Interviewer: The target is ferredoxin from Actinomycetes: MTYVIAEPCVDVKDKACIEECPVDCIYEGARMLYIHPDECVDCGACEPVCPVEAIFYEDDVPDEWSGYIQFNADFFEELGSPGGASKVGQTDNDPQGVKDLEPKGEA

The starting minibinder is: SPRRMVSRILKVLKRNSFSVEQLFKIIDVLVRALGSEEVYELKIEAEAIADDPEEINRRMIEFLERYLRRN

Structure prediction before any mutation:
């Protein structure tokens, strides 16, 4: 089991979590950040620093956002396991379910 | 559990190249989770090596493999 970034991150991408990750497994998509399910070491350091409370241990993901467990995995289907987000930088990609969400943060 | 986290750390140390800064962050995670005299000694040893991430990584792998055999 790993940590998961869910819907509150969409169109926010605060990035405080990235600085706390000791293994650099939090990657940047177009609309949100994603935790690599195989690179994460389950330390939990990223969870308390997120100002929009978007990060959950997998078992604690609210039912309404359970789909984000799969979105965090799906982001890496083509990218694989690079071994560090710094090696990749920002991508312009998101899983389709995220791409389809209404824009947030605009009035 | 500490054992699951240790197993996952061991896996990433074998797959990836980490900077010295990252290796010390990982050691600090291990210190907090394990709290043992042996992991504190690992931290001191890594500090003495200082600028050789491959050697620090190797020492960490040896430590974690030993931990998993004993626990």
């Amino acid at each position: 089991m790993t940590y998961v970034i869910a819907e509150p991150c969409v169109d926010v991408k605060d990035k405080a979590c990235i600085e706390e990750c000791p293994v650099d497994c939090i990657y940047e998509g177009a609309r949100m950040l994603y935790i690599h399910p195989d690179e994460c070491v389950d330390c939990g350091a990223c969870e308390p620093v997120c100002p929009v409370e978007a990060i959950f241990y997998e078992d604690d993901v609210p039912d309404e956002w359970s789909g984000y467990i799969q979105f965090n995995a799906d982001f890496f289907e083509e990218l694989g396991s690079p071994g560090g987000a710094s090696k990749v930088g920002q991508t312009d990609n998101d899983p389709q379910g995220v791409k389809d969400l209404e824009p947030k943060g605009e009035a | 559990s500490p054992r699951r986290m240790v197993s996952r750390i061991l896996k990433v140390l074998k797959r990836n190249s980490f900077s010295v800064e990252q290796l010390f962050k990982i050691i600090d995670v291990l210190v907090r989770a394990l709290g043992s005299e042996e992991v504190y000694e690992l931290k001191i040893e890594a500090e003495a090596i200082a600028d050789d991430p491959e050697e620090i990584n190797r020492r960490m792998i040896e430590f974690l493999e030993r931990y998993l055999r004993r626990n």

Designer: All structures and outcomes here are computed, with a prediction model's score standing in for any laboratory measurement.

Interviewer: What does F18→Y do in the binder?

Designer: It makes no real difference in silico. F18, in the loop between the first two helices, rests against the target's V23. Tyrosine keeps the aromatic ring and that contact, and its hydroxyl finds no partner.

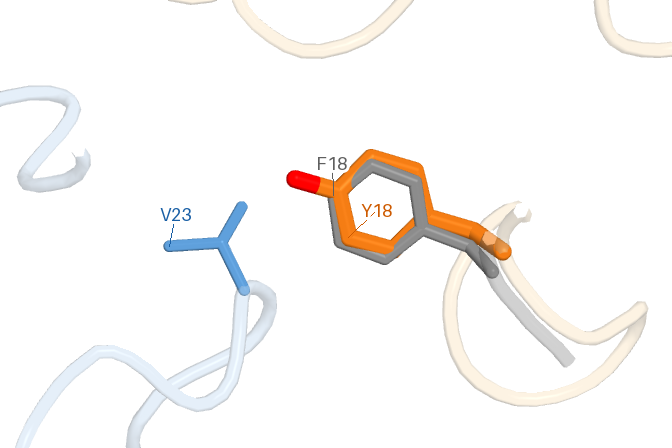
F18→Y beside the target's V23, with the old side chain gray, the new one orange and target residues blue. In every panel, a dashed line is a polar contact in that particular model; the text follows the consensus of the predictions, so the two can differ.

Interviewer: And the neighboring substitution, S19→I?

Designer: It is predicted to bind more weakly, and in a different pose. Neither side chain has a lasting contact with the target. Serine just before a helix often caps it, which isoleucine cannot do, so the effect may be indirect.

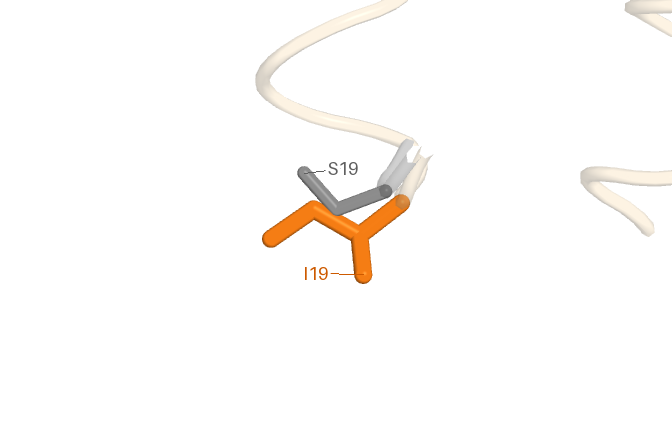
S19→I, with the old binder laid onto the new pose and no target residue close enough to draw.

Interviewer: What about both together, F18→Y/S19→I?

Designer: The pair underperforms in silico. Y18 still meets the target's V23, I19 stays out of contact, and the binder's R8 gains a hydrogen bond to the backbone of target M1. The contacts don't explain the loss, though it matches S19→I alone.

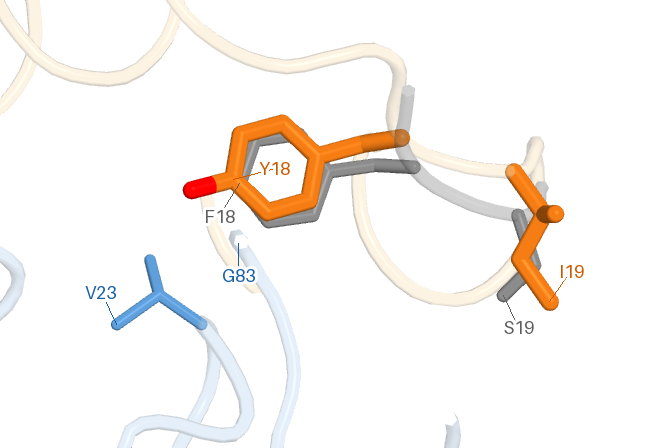
F18→Y/S19→I with the target's V23 and G83.

Interviewer: How does Q22→D fare, in helix 2?

Designer: It is a predicted loss. The binder's Q22 only grazes the target's P22, V23 and D24. The aspartate candidate docks differently, placing D22 against the target's V41 and near its D42. A negative charge probably suits this acidic surface poorly.

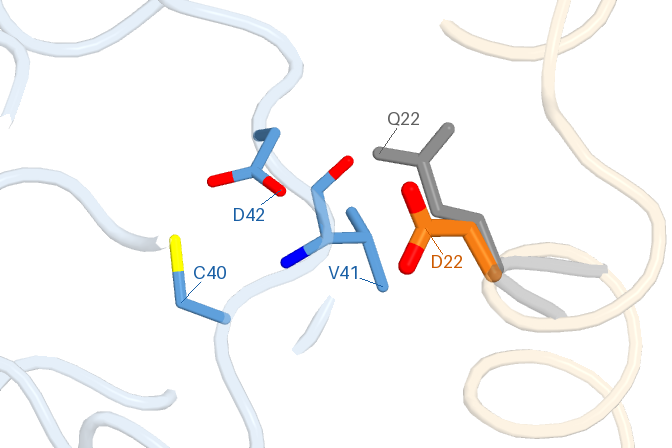
Q22→D with the target's C40, V41 and D42, the old binder laid onto the new pose.

Interviewer: And Q22→P?

Designer: That is far inferior by the score. The glutamine's light contacts give way to a complex the model cannot place with confidence. Proline lacks a backbone amide hydrogen and may distort helix 2, which carries the binder's interface residues K25, I26 and V29.

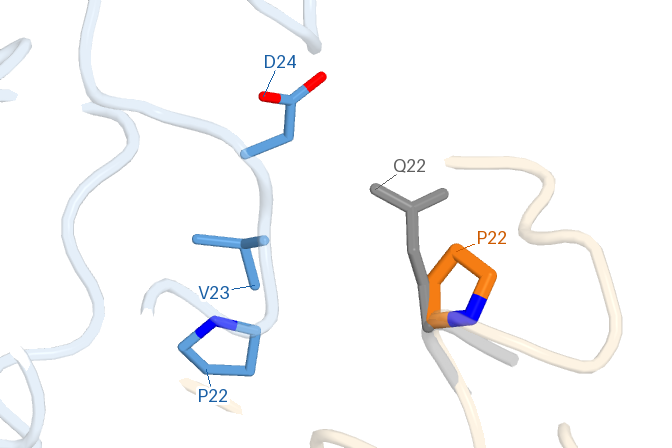
Q22→P with the target's P22, V23 and D24.

Interviewer: What happens with R8→S/Q22→M?

Designer: There is a large predicted loss, again without a reliable pose. R8, in helix 1, hydrogen-bonds to the backbone of the target's P37 and C40, lies against V41 and forms a salt bridge with D42. Serine has neither the reach nor the charge for that, but the methionine could also contribute.

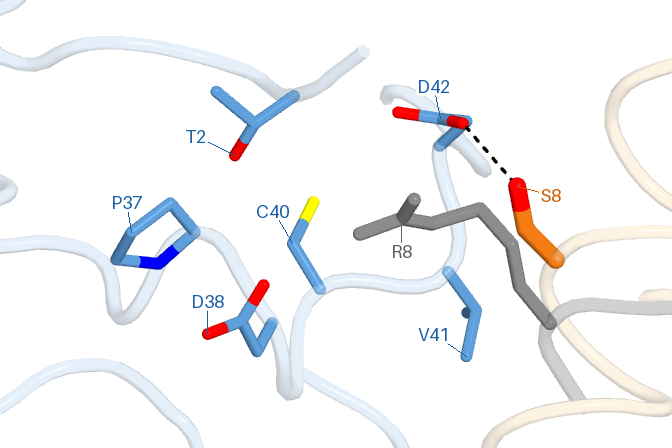
R8→S, one of the pair, with target residues including P37, C40, V41 and D42.

Interviewer: What about R8→K?

Designer: It outperforms the starting design in silico and becomes the best design so far. Lysine keeps the salt bridge to the target's D42 and lies against both V41 and D42. It trades the backbone hydrogen bonds at P37 and C40 for one at the target's M1. A long, positive side chain seems to suit this spot, and arginine's particular hydrogen bonds appear dispensable.

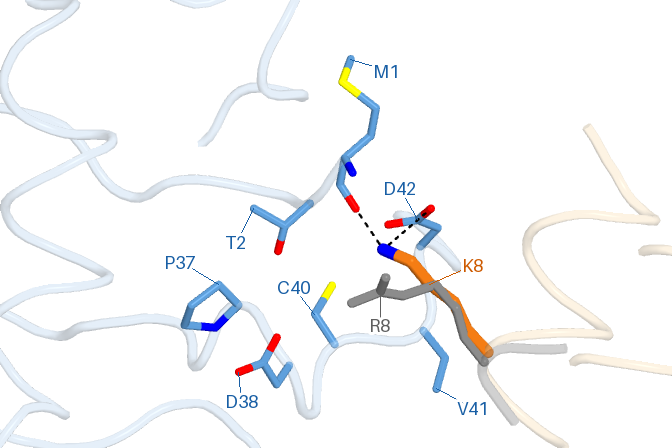
R8→K with target residues including M1, P37, C40, V41 and D42.

Interviewer: With K8 in place, what does R4→K/F18→L do?

Designer: It is predicted to bind much more weakly. The binder's R4, early in helix 1, loses its contact with target M1, and leucine doesn't hold V23 as phenylalanine does. The binder's V12 also comes away from the target's E39 and V41. Both new side chains may be too short, but their effects can't be separated.

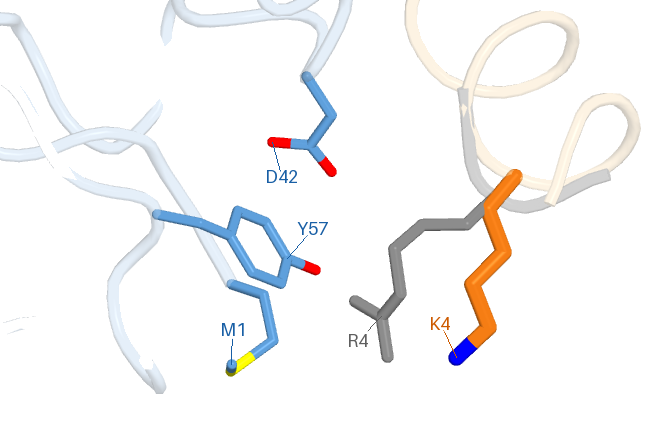
R4→K, one of the pair, with the target's M1, D42 and Y57.

Interviewer: And R15→N/S17→E?

Designer: The score is essentially unchanged, so the pair isn't kept. R15, at the end of helix 1, only brushes the target's D38, and S17 in the loop brushes its K87. Neither replacement makes a stable contact, which suggests those touches contribute little.

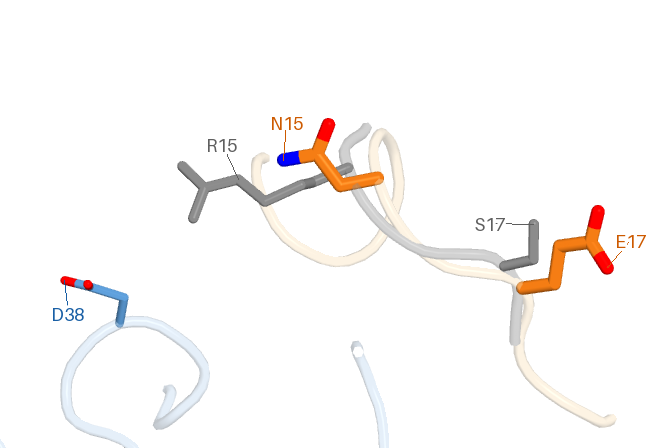
R15→N/S17→E with the target's D38.

Interviewer: How does S19→I behave alongside K8?

Designer: It is inferior by the score. The pose changes, although position 19 stays clear of the target with either side chain.

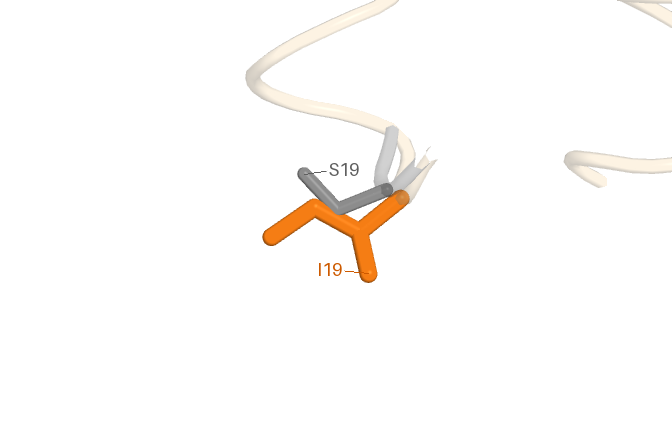
S19→I, with the old binder superposed on the new pose and no target residue near enough to show.

Interviewer: What about M5→L, in helix 1?

Designer: That candidate underperforms in silico. Methionine lies against the target's C43, while leucine touches both C43 and V41, so an added contact is no guarantee of a gain. Perhaps the flexible, unbranched methionine fits better.

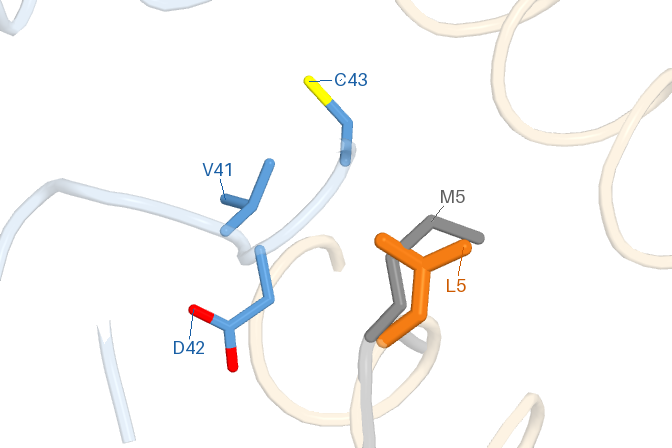
M5→L with the target's V41, D42 and C43.

Interviewer: And N16→H/V39→A?

Designer: This is a predicted gain, and it becomes the best design so far. In the loop, histidine keeps asparagine's contact with the target's G83 and adds a hydrogen bond to its S81. The binder's position 39, in helix 3, has no lasting target contact before or after, and its V29 lets go of target P22. The new hydrogen bond is a plausible cause, but neither substitution is tested alone.

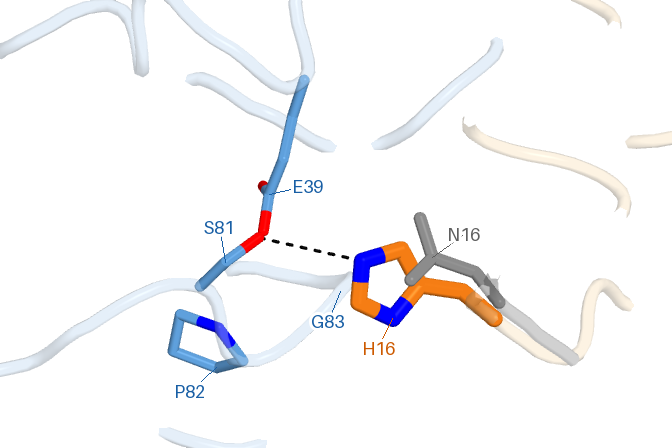
N16→H, one of the pair, with the target's E39, S81, P82 and G83.

Interviewer: Carrying K8, H16 and A39 forward, what does R4→F/H16→T do?

Designer: It underperforms by a wide margin in silico. In the best design so far, R4 hydrogen-bonds to the target's Y57, and phenylalanine loses that contact. The shorter threonine drops the bond to S81 and only skims G83. New contacts from the binder's M5, K8 and R15, to the target's C43, C40 and D38 respectively, apparently don't compensate. Either substitution could be responsible.

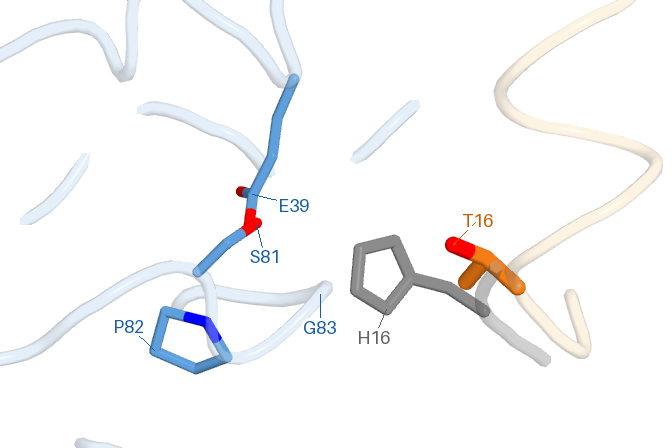
H16→T, one of the pair, with the target's E39, S81, P82 and G83.

Interviewer: What does F18→Y/S19→I do on this design?

Designer: It is far inferior by the score. The binder docks differently, and position 18 leaves the target's V23 for C43, where tyrosine makes contact and hydrogen-bonds to the backbone. I19 has no steady partner. The new bond belongs to a less favored arrangement.

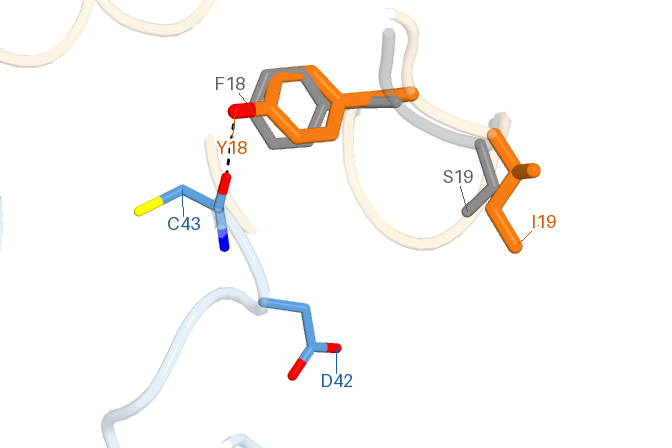
F18→Y/S19→I with the target's D42 and C43, the old binder laid onto the new pose.

Interviewer: And F18→Y/Q22→D?

Designer: The model predicts much weaker binding and an altered pose. Y18 again swaps the target's V23 for C43 and its backbone. The binder's position 22 gives up its light contacts and sits against the target's D42, acid beside acid. Repulsion would fit the earlier result for Q22→D, though tyrosine may play a part.

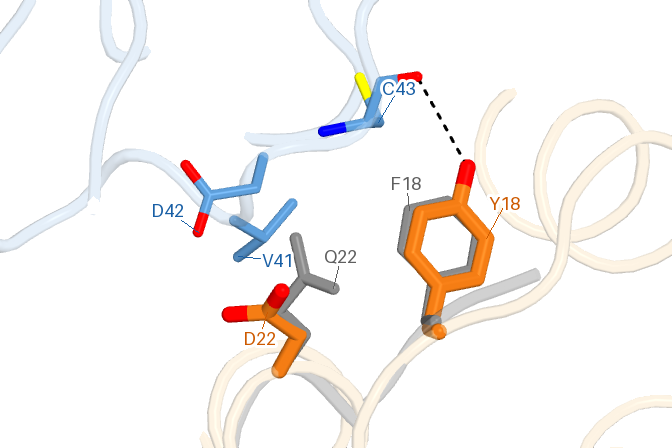
F18→Y/Q22→D with the target's V41, D42 and C43, the old binder laid onto the new pose.

Interviewer: What about S19→I/Y67→W?

Designer: It brings a large predicted loss, with a changed pose. Neither the loop position nor position 67, in helix 4, holds a target contact before or after, so the contacts offer no explanation.

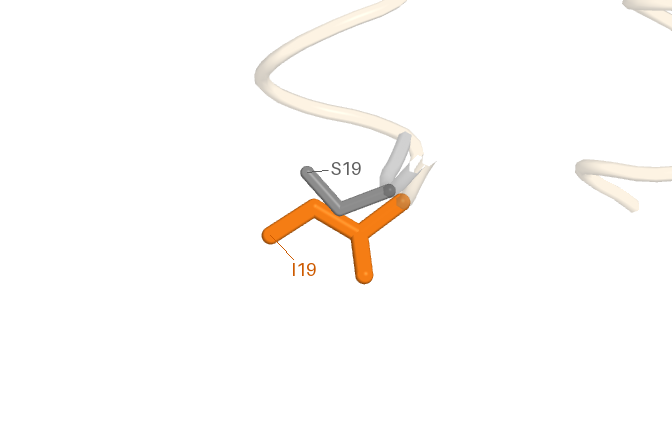
S19→I, one of the pair, with the old binder laid onto the new pose and no target residue in range.

Interviewer: And S19→I alone on this design?

Designer: It too is predicted to bind far more weakly. The pose shifts while position 19 remains off the target. This substitution is thus enough for a large loss without Y18 or W67, possibly because serine helps shape the loop carrying H16 and F18.

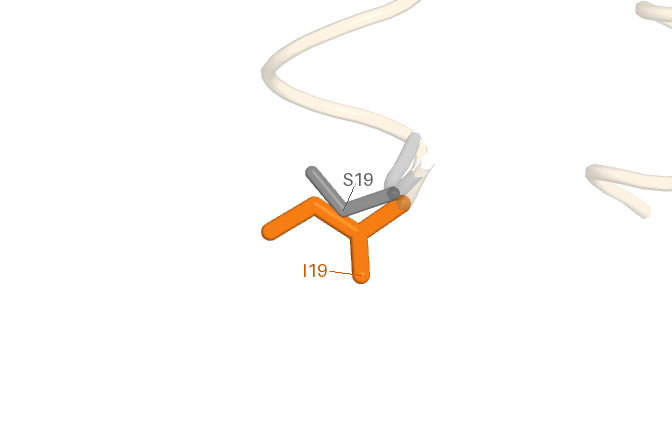
S19→I by itself, with the old binder laid onto the new pose and no target residue close enough to draw.

Interviewer: How does R4→D fare?

Designer: It underperforms badly in silico. The hydrogen bond to the target's Y57 disappears, and aspartate makes no stable contact. The binder's K8 also separates from target V41, and its I26 from target P22. A short, negative side chain probably can't reach the tyrosine and is unwelcome near an acidic target.

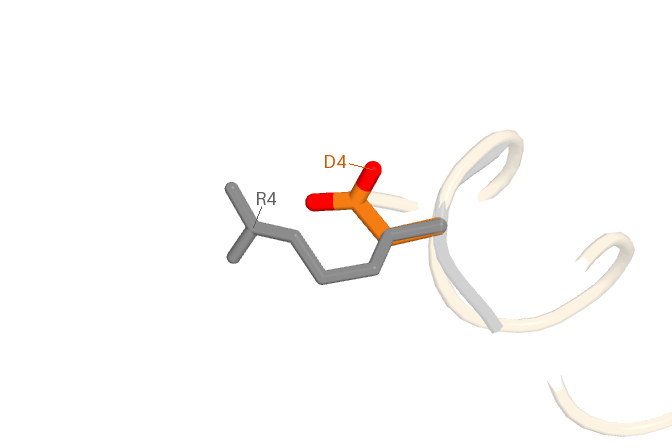
R4→D, with the old binder laid onto the new pose and no target residue near enough to show.

Interviewer: Which design comes out best overall?

Designer: The one carrying R8→K/N16→H/V39→A, which is far superior to the start by the score and has a confidently predicted interface: SPRRMVSKILKVLKRHSFSVEQLFKIIDVLVRALGSEEAYELKIEAEAIADDPEEINRRMIEFLERYLRRN

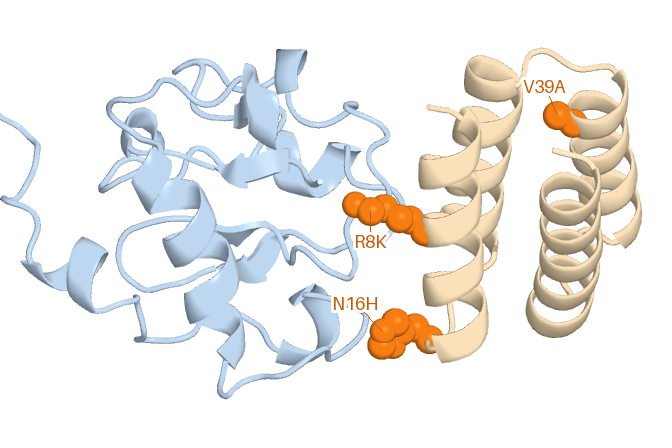
The final complex, with the target pale blue, the binder pale orange and side chains that differ from the start as orange spheres.

Interviewer: What does this target want from a binder?

Designer: The predictions favor nonpolar side chains over its exposed loops. The binder's I9 and V12 cover target V41, F18 and I26 cover V23, K25 and I26 meet P22, and V29 meets C43. Around these, they favor polar side chains with reach: lysine at 8 for the target's D42 and M1 backbone, arginine at 4 for Y57, and histidine at 16 for S81 and G83, though the histidine's gain is seen only together with A39.

They also favor keeping the binder's M5, Q22 and an aromatic ring at 18, while 15 and 17 appear tolerant. They disfavor aspartate at 4 or 22, proline at 22, and isoleucine in place of S19, a serine that seems to matter without any steady contact with the target.